# Designing a minibinder against a DUF2538 family protein

Our target is a DUF2538 family protein from Bacillaceae.

Here is its sequence: MIYFIDEQHQMNYEMLIINKWPNGLSNVEYQTPIYIMAIPMIFKKVEEYLDELESPVDWIWRWEYKYTMSADPEHPASQKEDIPEIPYDLTGSMVQLGKFALNMWNGYKHFNLMKCLDSLDDKHMQVFKCAIDMRLGAYQGRLNNES

And here is the starting binder: MSEEEEIKELFSEEELEAVVDRAIRIIEKMPPESSKKMYEKYKKYLGKRLSRRQIRRIERAVERQ

This is the structural model for those sequences.
Amino acid sequence: MIYFIDEQHQMNYEMLIINKWPNGLSNVEYQTPIYIMAIPMIFKKVEEYLDELESPVDWIWRWEYKYTMSADPEHPASQKEDIPEIPYDLTGSMVQLGKFALNMWNGYKHFNLMKCLDSLDDKHMQVFKCAIDMRLGAYQGRLNNES
Amino acid sequence: MSEEEEIKELFSEEELEAVVDRAIRIIEKMPPESSKKMYEKYKKYLGKRLSRRQIRRIERAVERQ
């Protein structure tokens, strides 16, 4: 069963797949970052900019660009000319979960596993564990737990 | 194949009904001004993906508050 923190986490996830990235249903590289972006404390900060995001990791790339001058040249957003300054402030745990999503997306090399684990409470630790299973295909083709 | 037909093929009716039931439960737990704001925020996105009946179920939940 897909673990969700609460019904809001699940609703955010479902809406992102239905409305924005339906390929997140079958493509685990999309599915896993969508599941992370859907976390309520993250989604509250980034949902206002959803129309501007091209990928489910762009919200963390835009934040990282502000603070690191686009440290990963392999990310498509790092090559854009007029990347706007990020108007949202992310906590340490949100940044770590975003870097985890980047790692699940494309193997982003600046993700530190222990730094991430040290930042997570019990609920977000369960999300982290579920995301690993999801990236390995455990929930491929599933919008929710009804299938 | 239209976009609507594409989405219908990706998601089972049971999955979409669960989405609607969840939206209603979330709305029922919110203050009325918050639930109306939530509905207006998602109204643009829901109209192309869910059936007219499914959207109407969510609308009625907002109206009942």
């Amino acid at each position: 069963m897909i673990y969700f923190i609460d019904e809001q986490h699940q609703m955010n996830y479902e809406m992102l797949i239905i409305n924005k990235w339906p390929n997140g249903l079958s493509n685990v590289e999309y599915q896993t970052p969508i599941y992370i972006m859907a976390i309520p404390m993250i989604f509250k900060k980034v949902e206002e900019y959803l129309d501007e995001l091209e990928s489910p990791v762009d919200w963390i790339w835009r934040w990282e660009y502000k603070y690191t001058m686009s440290a990963d040249p392999e990310h498509p957003a790092s090559q854009k000319e007029d990347i706007p300054e990020i108007p949202y402030d992310l906590t340490g745990s949100m940044v770590q979960l975003g870097k985890f999503a980047l790692n699940m997306w494309n193997g982003y090399k600046h993700f530190n596993l222990m730094k991430c684990l040290d930042s997570l409470d019990d609920k977000h630790m369960q999300v982290f564990k579920c995301a690993i299973d999801m990236r390995l295909g455990a929930y491929q083709g599933r919008l929710n737990n009804e299938s | 194949m239209s976009e609507e037909e594409e989405i219908k093929e990706l998601f089972s009716e049971e999955e979409l009904e669960a989405v609607v039931d969840r939206a209603i439960r979330i709305i029922e737990k919110m203050p009325p001004e918050s639930s109306k704001k939530m509905y207006e925020k998602y109204k643009k996105y829901l109209g192309k993906r869910l059936s007219r009946r499914q959207i109407r179920r969510i609308e009625r939940a907002v109206e009942r508050q």

Every structure and every effect on binding that I describe comes from computation, with no experiment behind it.

## F11->V, Y45->L and L46->A

Our first candidate shrinks three binder side chains. F11, in a loop, rests against the target's I17, I18, L25 and L143. On helix 3, Y45 touches target N19 and hydrogen-bonds to target D51, while L46 meets target M15.

Together, these substitutions are predicted to render the binder less potent, so the starting sequence remains our working design. Valine reaches only target L143, leucine gives up the bond to D51, and alanine leaves M15, though it gains a backbone hydrogen bond to N19. Lost hydrophobic contact is a plausible cause, but we cannot single out one position.

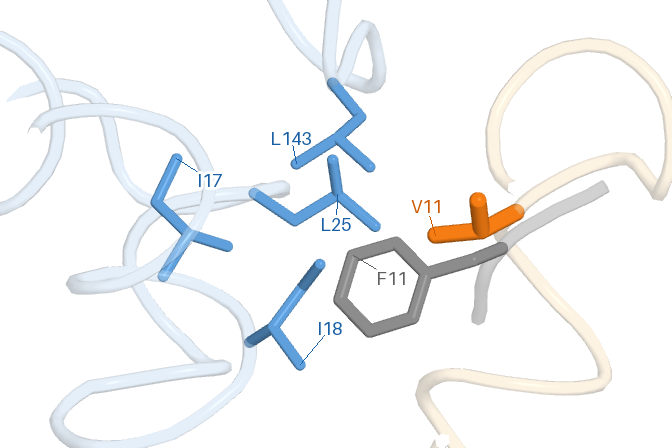
F11->V, with the old side chain in gray, the new one in orange, and target I17, I18, L25 and L143 in blue. Here and below, any dashes link polar atoms that lie close in one sampled model; the discussion ignores those that don't recur across predictions.

## I26->L

On binder helix 2, I26 lies against target E7 and M11, and we swap it for its isomer, leucine.

Per the model, I26->L probably leaves recognition of the target intact. Leucine keeps those neighbors and adds target Q8, so either shape seems to fit. The working design stays as it is.

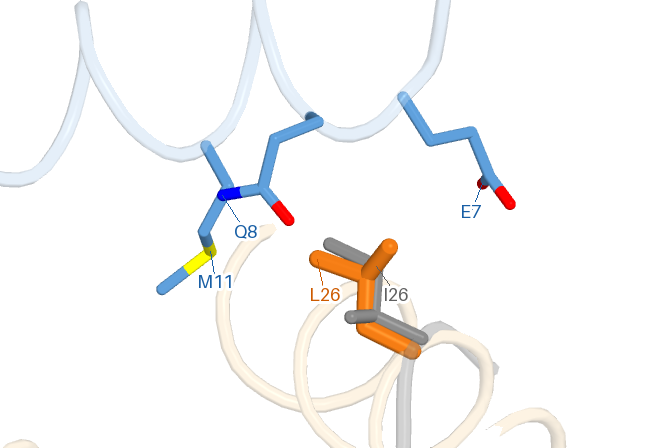
I26->L beside target E7, Q8 and M11.

## R52->K

Now we go to binder helix 4, where R52, which has no lasting contact with the target, becomes lysine.

So here's the deal with the R52->K candidate: it is predicted to bind better, and it becomes the working design. Lysine makes no lasting contact either. Binder Y45 now touches target L50, but the contacts don't really explain the gain.

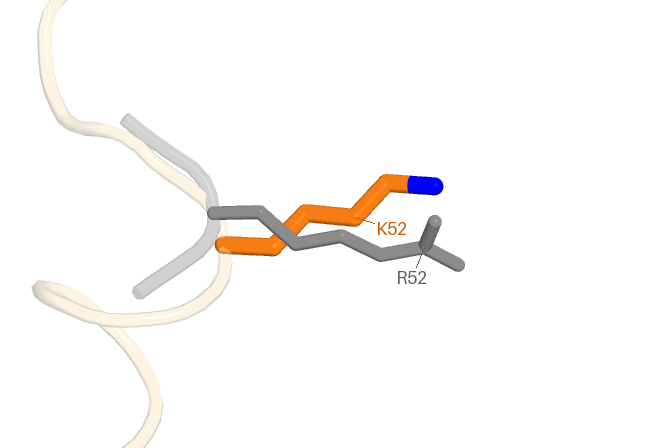
R52->K, with no target residue near enough to draw.

## Y42->R

Binder Y42, on helix 3, lays its ring against target M11 and M15. This candidate puts arginine there.

Set against the working design, Y42->R comes out far worse in the prediction, and we leave it behind. Arginine finds a hydrogen bond to target N12 and a salt bridge to target E47, but abandons the methionines. Binder E15 and A18 also lose touch with target N144 and E146. Apparently the new polar bonds cannot replace a broad ring on a nonpolar surface.

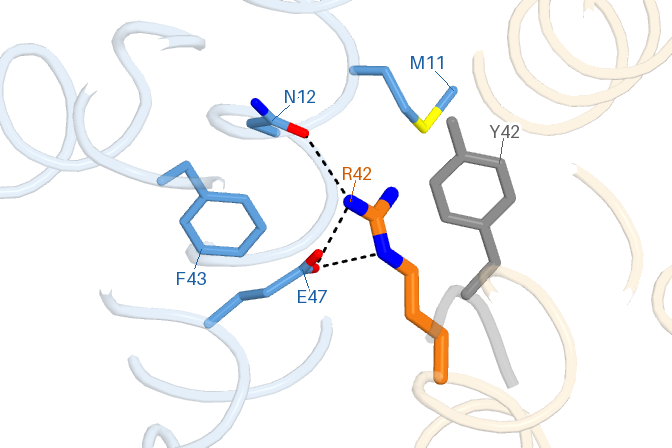
Y42->R near target M11, N12, F43 and E47, with the old binder laid onto the new pose.

## R22->H

Next, histidine replaces binder R22 on helix 2. The arginine runs along target E7, Q10 and M11, hydrogen-bonds to Q10 and forms a salt bridge with target E14.

Applied to this binder, R22->H is predicted to be highly detrimental to binding, so arginine stays. Histidine hydrogen-bonds to Q10 and E14, but loses the salt bridge and the packing against E7 and M11. A shorter, mostly uncharged side chain probably does only part of arginine's job.

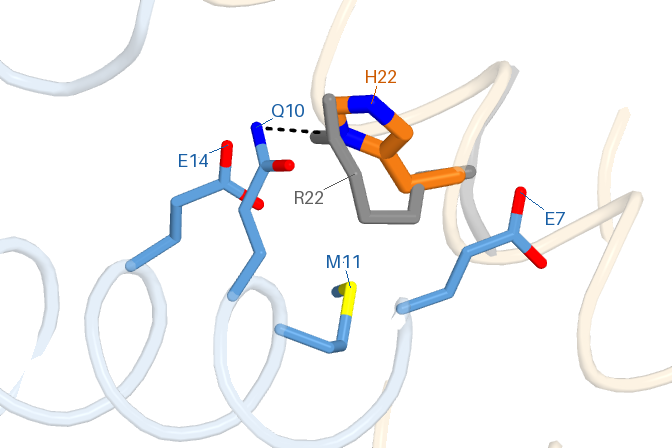
R22->H among target E7, Q10, M11 and E14.

## L10->F, R22->K and Y45->M

Binder L10, on helix 1, only grazes target P22 and L25. R22 has the partners we just met, and Y45 sits against target M15, N19 and L50.

Adding these three substitutions should make binding much weaker, by the model's account, and none is kept. Phenylalanine settles onto P22 and L25. Lysine preserves the E14 salt bridge but loses E7 and the hydrogen bond to Q10, and methionine misses L50. Charge alone may not suffice at binder position 22, although the other changes could share the blame.

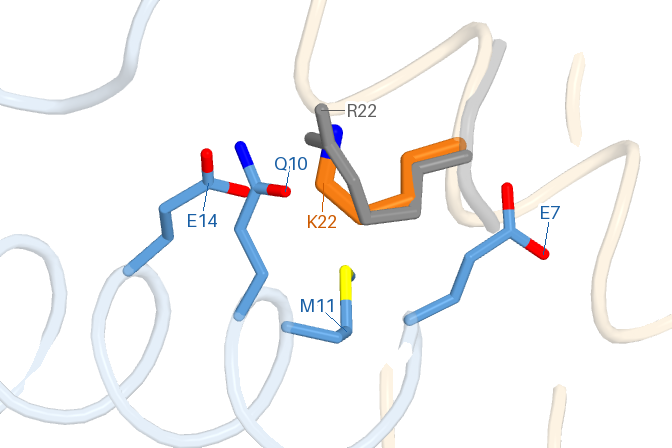
R22->K with target E7, Q10, M11 and E14.

## E4->D, I26->L and K41->R

Here, binder E4 on helix 1 has no steady partner on the target, I26 touches target E7 and M11, and K41 on helix 3 forms a salt bridge with target E47.

In the prediction, this trio renders the binder more potent, and all three join K52 in the working design. Aspartate stays out of contact, leucine adds target Q8, and arginine keeps the salt bridge. Binder Y45 gains a hydrogen bond to E47 and a backbone hydrogen bond to target N19, so helix 3 may be better seated. I26->L alone made little difference earlier, but we cannot assign the credit within this group.

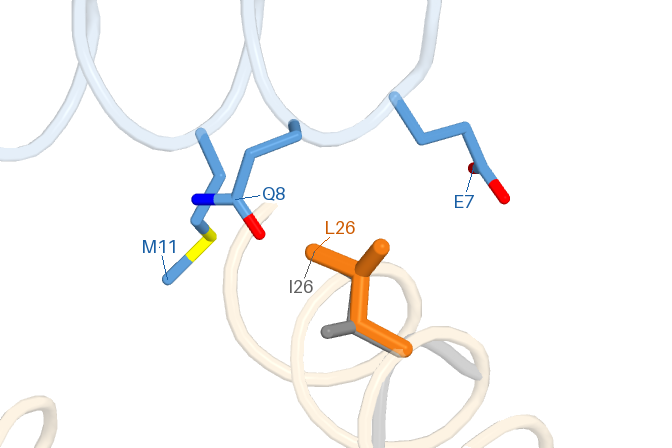
I26->L next to target E7, Q8 and M11.

## F11->E, L26->V and R49->K

Recall that binder F11 covers target I17, I18, L25 and L143. L26 now meets target E7, Q8 and M11, and R49 on helix 3 leans on target I18.

Per the model, these substitutions probably impair recognition severely, so we discard them. Glutamate retains only L143 and valine only E7, while lysine still reaches I18. Placing a charge against a hydrophobic patch is likely costly, and the shorter valine may add to the loss.

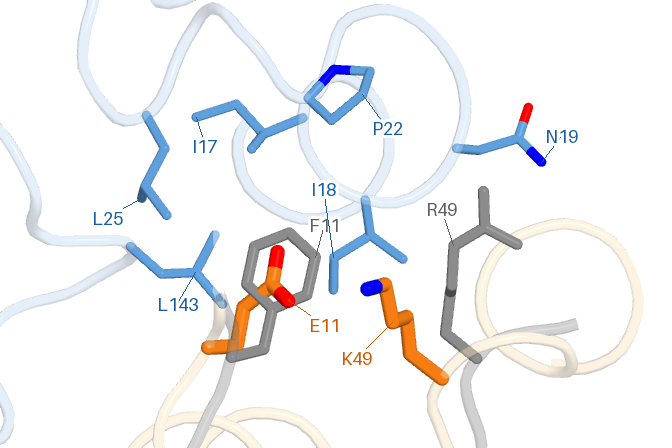
F11->E and R49->K with target I17, I18, N19, P22, L25 and L143.

## Y42->R alongside D4, L26 and R41

We return to Y42->R in the updated working design, where the tyrosine still rests on target M11 and M15.

Here's the deal this time: predicted binding is far worse, and tyrosine stays. Arginine again trades the methionines for target N12 and E47, and binder Y45 loses M15 too. New polar links from binder K44 and Y45 to target D51 do not rescue it. Seeing this in two backgrounds strengthens the inference that those methionines need covering.

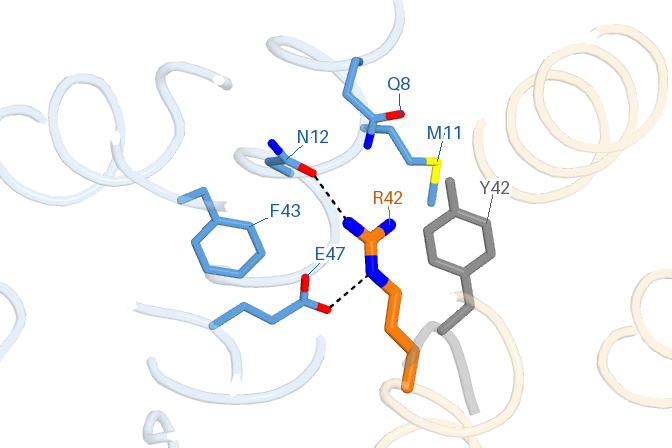
Y42->R near target Q8, M11, N12, F43 and E47, with the old binder superposed on the new pose.

## R60->E

This candidate reverses the charge of binder R60, on helix 4, which makes no sustained contact with the target.

For R60->E versus the working design, the computed verdict is about equal. Glutamate doesn't engage the target either, which presumably explains the tolerance. We keep arginine.

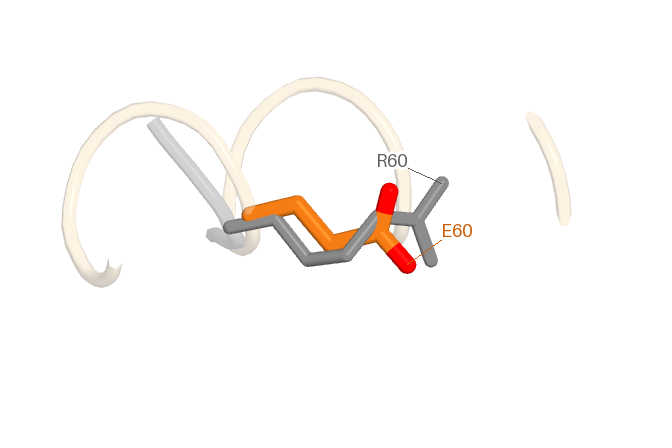
R60->E, with no target residue within drawing distance.

## E3->N, E9->S and Y42->M

Binder E3 and E9, on helix 1, have no steady target contacts, while Y42 spans target M11 and M15.

Applied together, these substitutions are predicted to be detrimental to binding, and we pass them over. Asparagine and serine remain off the interface, and the new methionine touches M11 but not M15. A flexible hydrophobic chain may cover less than the ring does, though removing two negative charges could also matter.

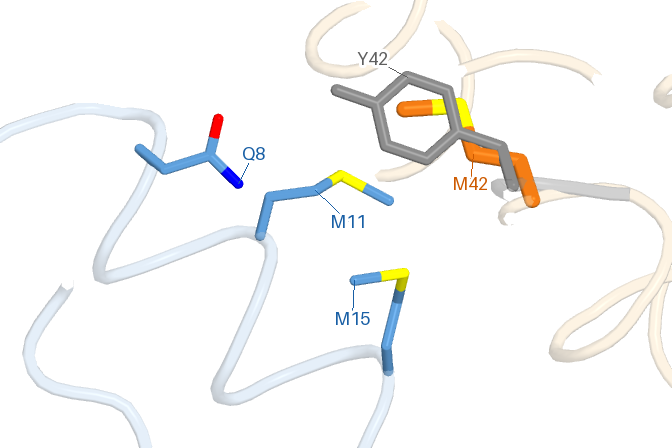
Y42->M beside target Q8, M11 and M15.

## F11->V, R22->S and L46->R

Now three interface residues change together. Binder F11 covers the hydrophobic patch around target I17, R22 lies along target E7, Q10 and M11 while pairing with E14, and L46 touches target M15 and I18.

Adding this set is expected to make binding much weaker, so it is dropped. The model cannot place this candidate reliably, leaving us no new contacts to interpret. Chemically, shrinking two large side chains and charging a nonpolar site could each hurt.

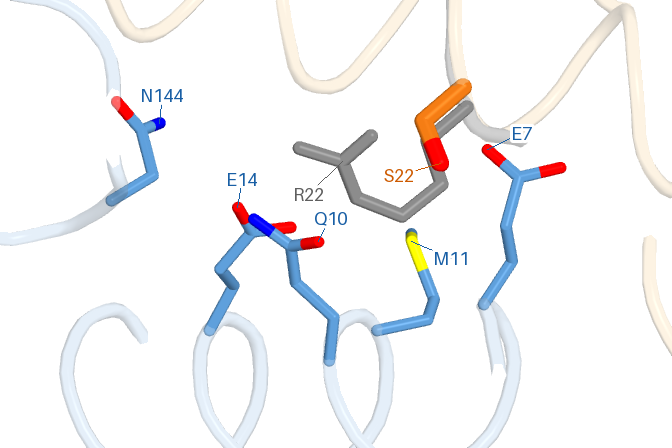
R22->S near target E7, Q10, M11, E14 and N144, with the candidate laid onto the earlier design's pose.

## F11->M, R25->K and R41->L

Binder F11 starts on that same patch. R25, on helix 2, lies against target E7 and forms a salt bridge with it, and R41 pairs with target E47.

These substitutions render the binder far less potent in the model, and the working design stands. Again, the bound arrangement is too uncertain to read. Leucine cannot form a salt bridge and methionine lacks an aromatic face, but those are only possible explanations.

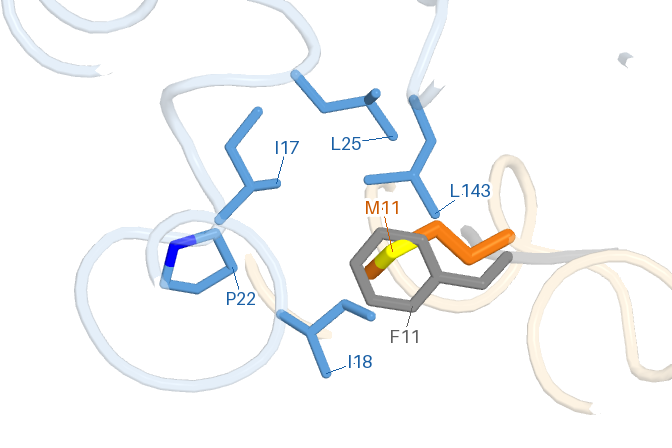
F11->M with target I17, I18, P22, L25 and L143.

## R25->K, M30->Y and Y45->F

Binder R25 pairs with target E7, and M30 sits in a loop without a steady target contact. Y45 touches target M15, N19, E47 and L50, with a hydrogen bond to E47 and a backbone hydrogen bond to N19.

Per the model, this combination probably impairs recognition, so we don't carry it forward. Lysine keeps the E7 salt bridge, although binder K29 loses its own, and the new tyrosine finds no partner. Phenylalanine, lacking the hydroxyl, lets go of E47 but keeps the rest. Either polar loss could contribute.

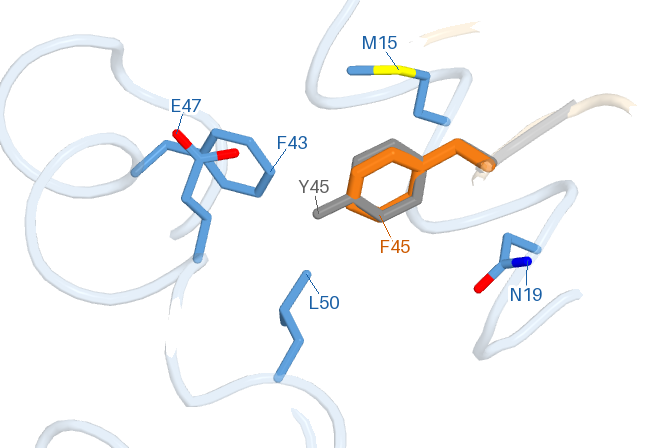
Y45->F among target M15, N19, F43, E47 and L50.

## R49->A

Binder R49 rests on target I18, and here we trim it to alanine.

So here's the deal with R49->A: modelled binding is worse, and arginine stays. Alanine still touches I18, but binder Y42 leaves target M11 and M15, and Y45 also leaves M15. The tyrosines gain hydrogen bonds to target E47 and D51, respectively. My reading is that the long side chain may help hold helix 3 over the methionines.

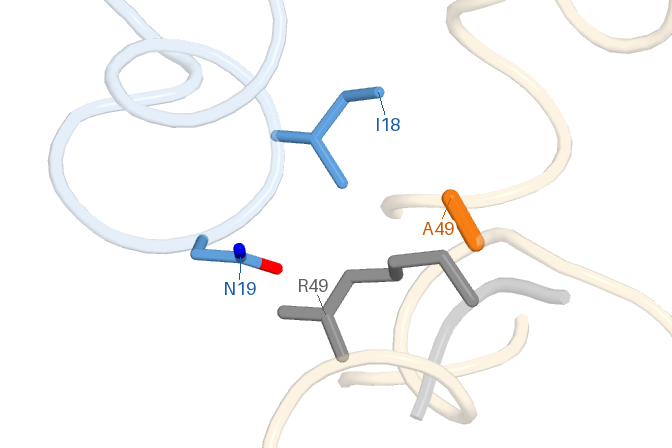
R49->A beside target I18 and N19.

## R22->N

Asparagine now takes the place of binder R22, which stretches along target E7, Q10 and M11 and pairs with E14.

Compared with the working design, R22->N is computed to be far worse, and we set it aside. Asparagine touches E7 and Q10 and hydrogen-bonds to the E7 backbone, but misses M11 and E14. Binder V19 and A23 also lose target M11, and R25 loses its salt bridge. As with histidine, the missing length and charge are likely responsible.

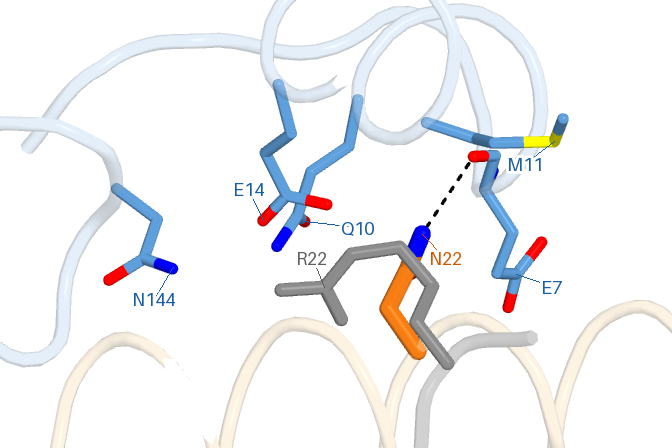
R22->N with target E7, Q10, M11, E14 and N144.

## S2->T

Binder S2 lies in the N-terminal loop with no steady target contact, and threonine adds a methyl group to it.

Applied to this binder, S2->T is predicted to be about neutral for binding, probably because threonine also stays off the interface. We retain serine.

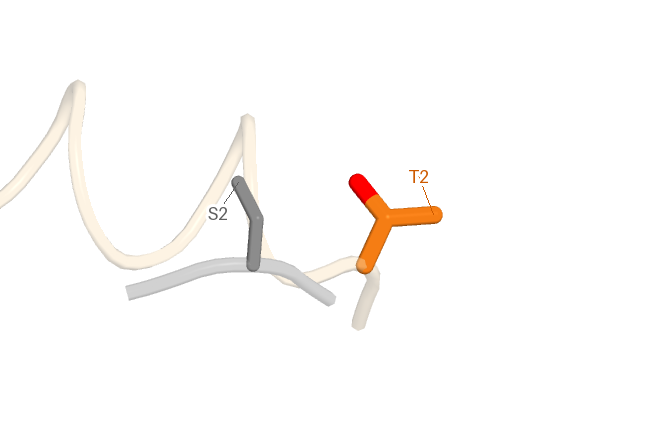
S2->T, with the old binder laid onto the new pose and no target residue close enough to draw.

## The design with E4->D, I26->L, K41->R and R52->K

Our best design overall carries these four substitutions. It is predicted to bind far better than the starting binder, and the model is confident about its interface.

Here is its sequence: MSEDEEIKELFSEEELEAVVDRAIRLIEKMPPESSKKMYERYKKYLGKRLSKRQIRRIERAVERQ

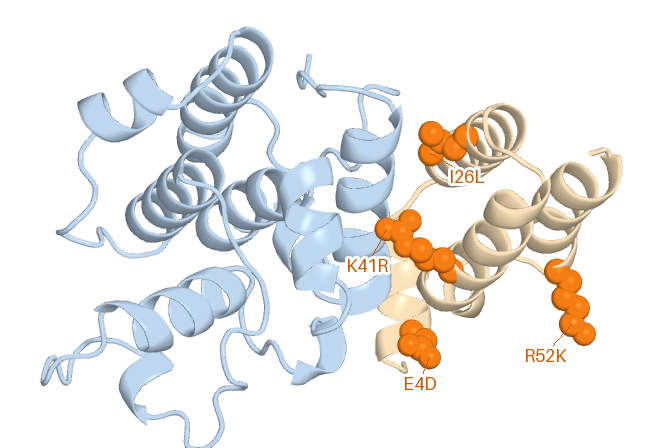
The whole final complex, with the target in pale blue, the binder in pale orange, and side chains that differ from the start as orange spheres.

So what does this target want? On binder helix 2, the predictions favor arginine at 22, long enough to lie along target Q10 and M11 while pairing with E14. Around it, binder V19, A23 and leucine or isoleucine at 26 supply nonpolar contact with target M11, and the positive R25 and K29 meet target E7. Binder E15 and A18 touch the target's loop from L143 to E146, though neither is varied here.

On helix 3, the predictions favor tyrosine at 42 over target M11 and M15, and arginine at 49 beside target I18. With less certainty, because these positions change only in groups, they also favor a positive residue at 41 facing target E47, tyrosine with its hydroxyl at 45, leucine at 46, and phenylalanine at loop position 11 on target I17, I18, L25 and L143.

The predictions argue against shortening binder R22, shrinking the hydrophobic anchors, or replacing them with charged residues, even when that buys a new salt bridge. What they favor is conservative substitution around those anchors, with the anchors themselves left in place.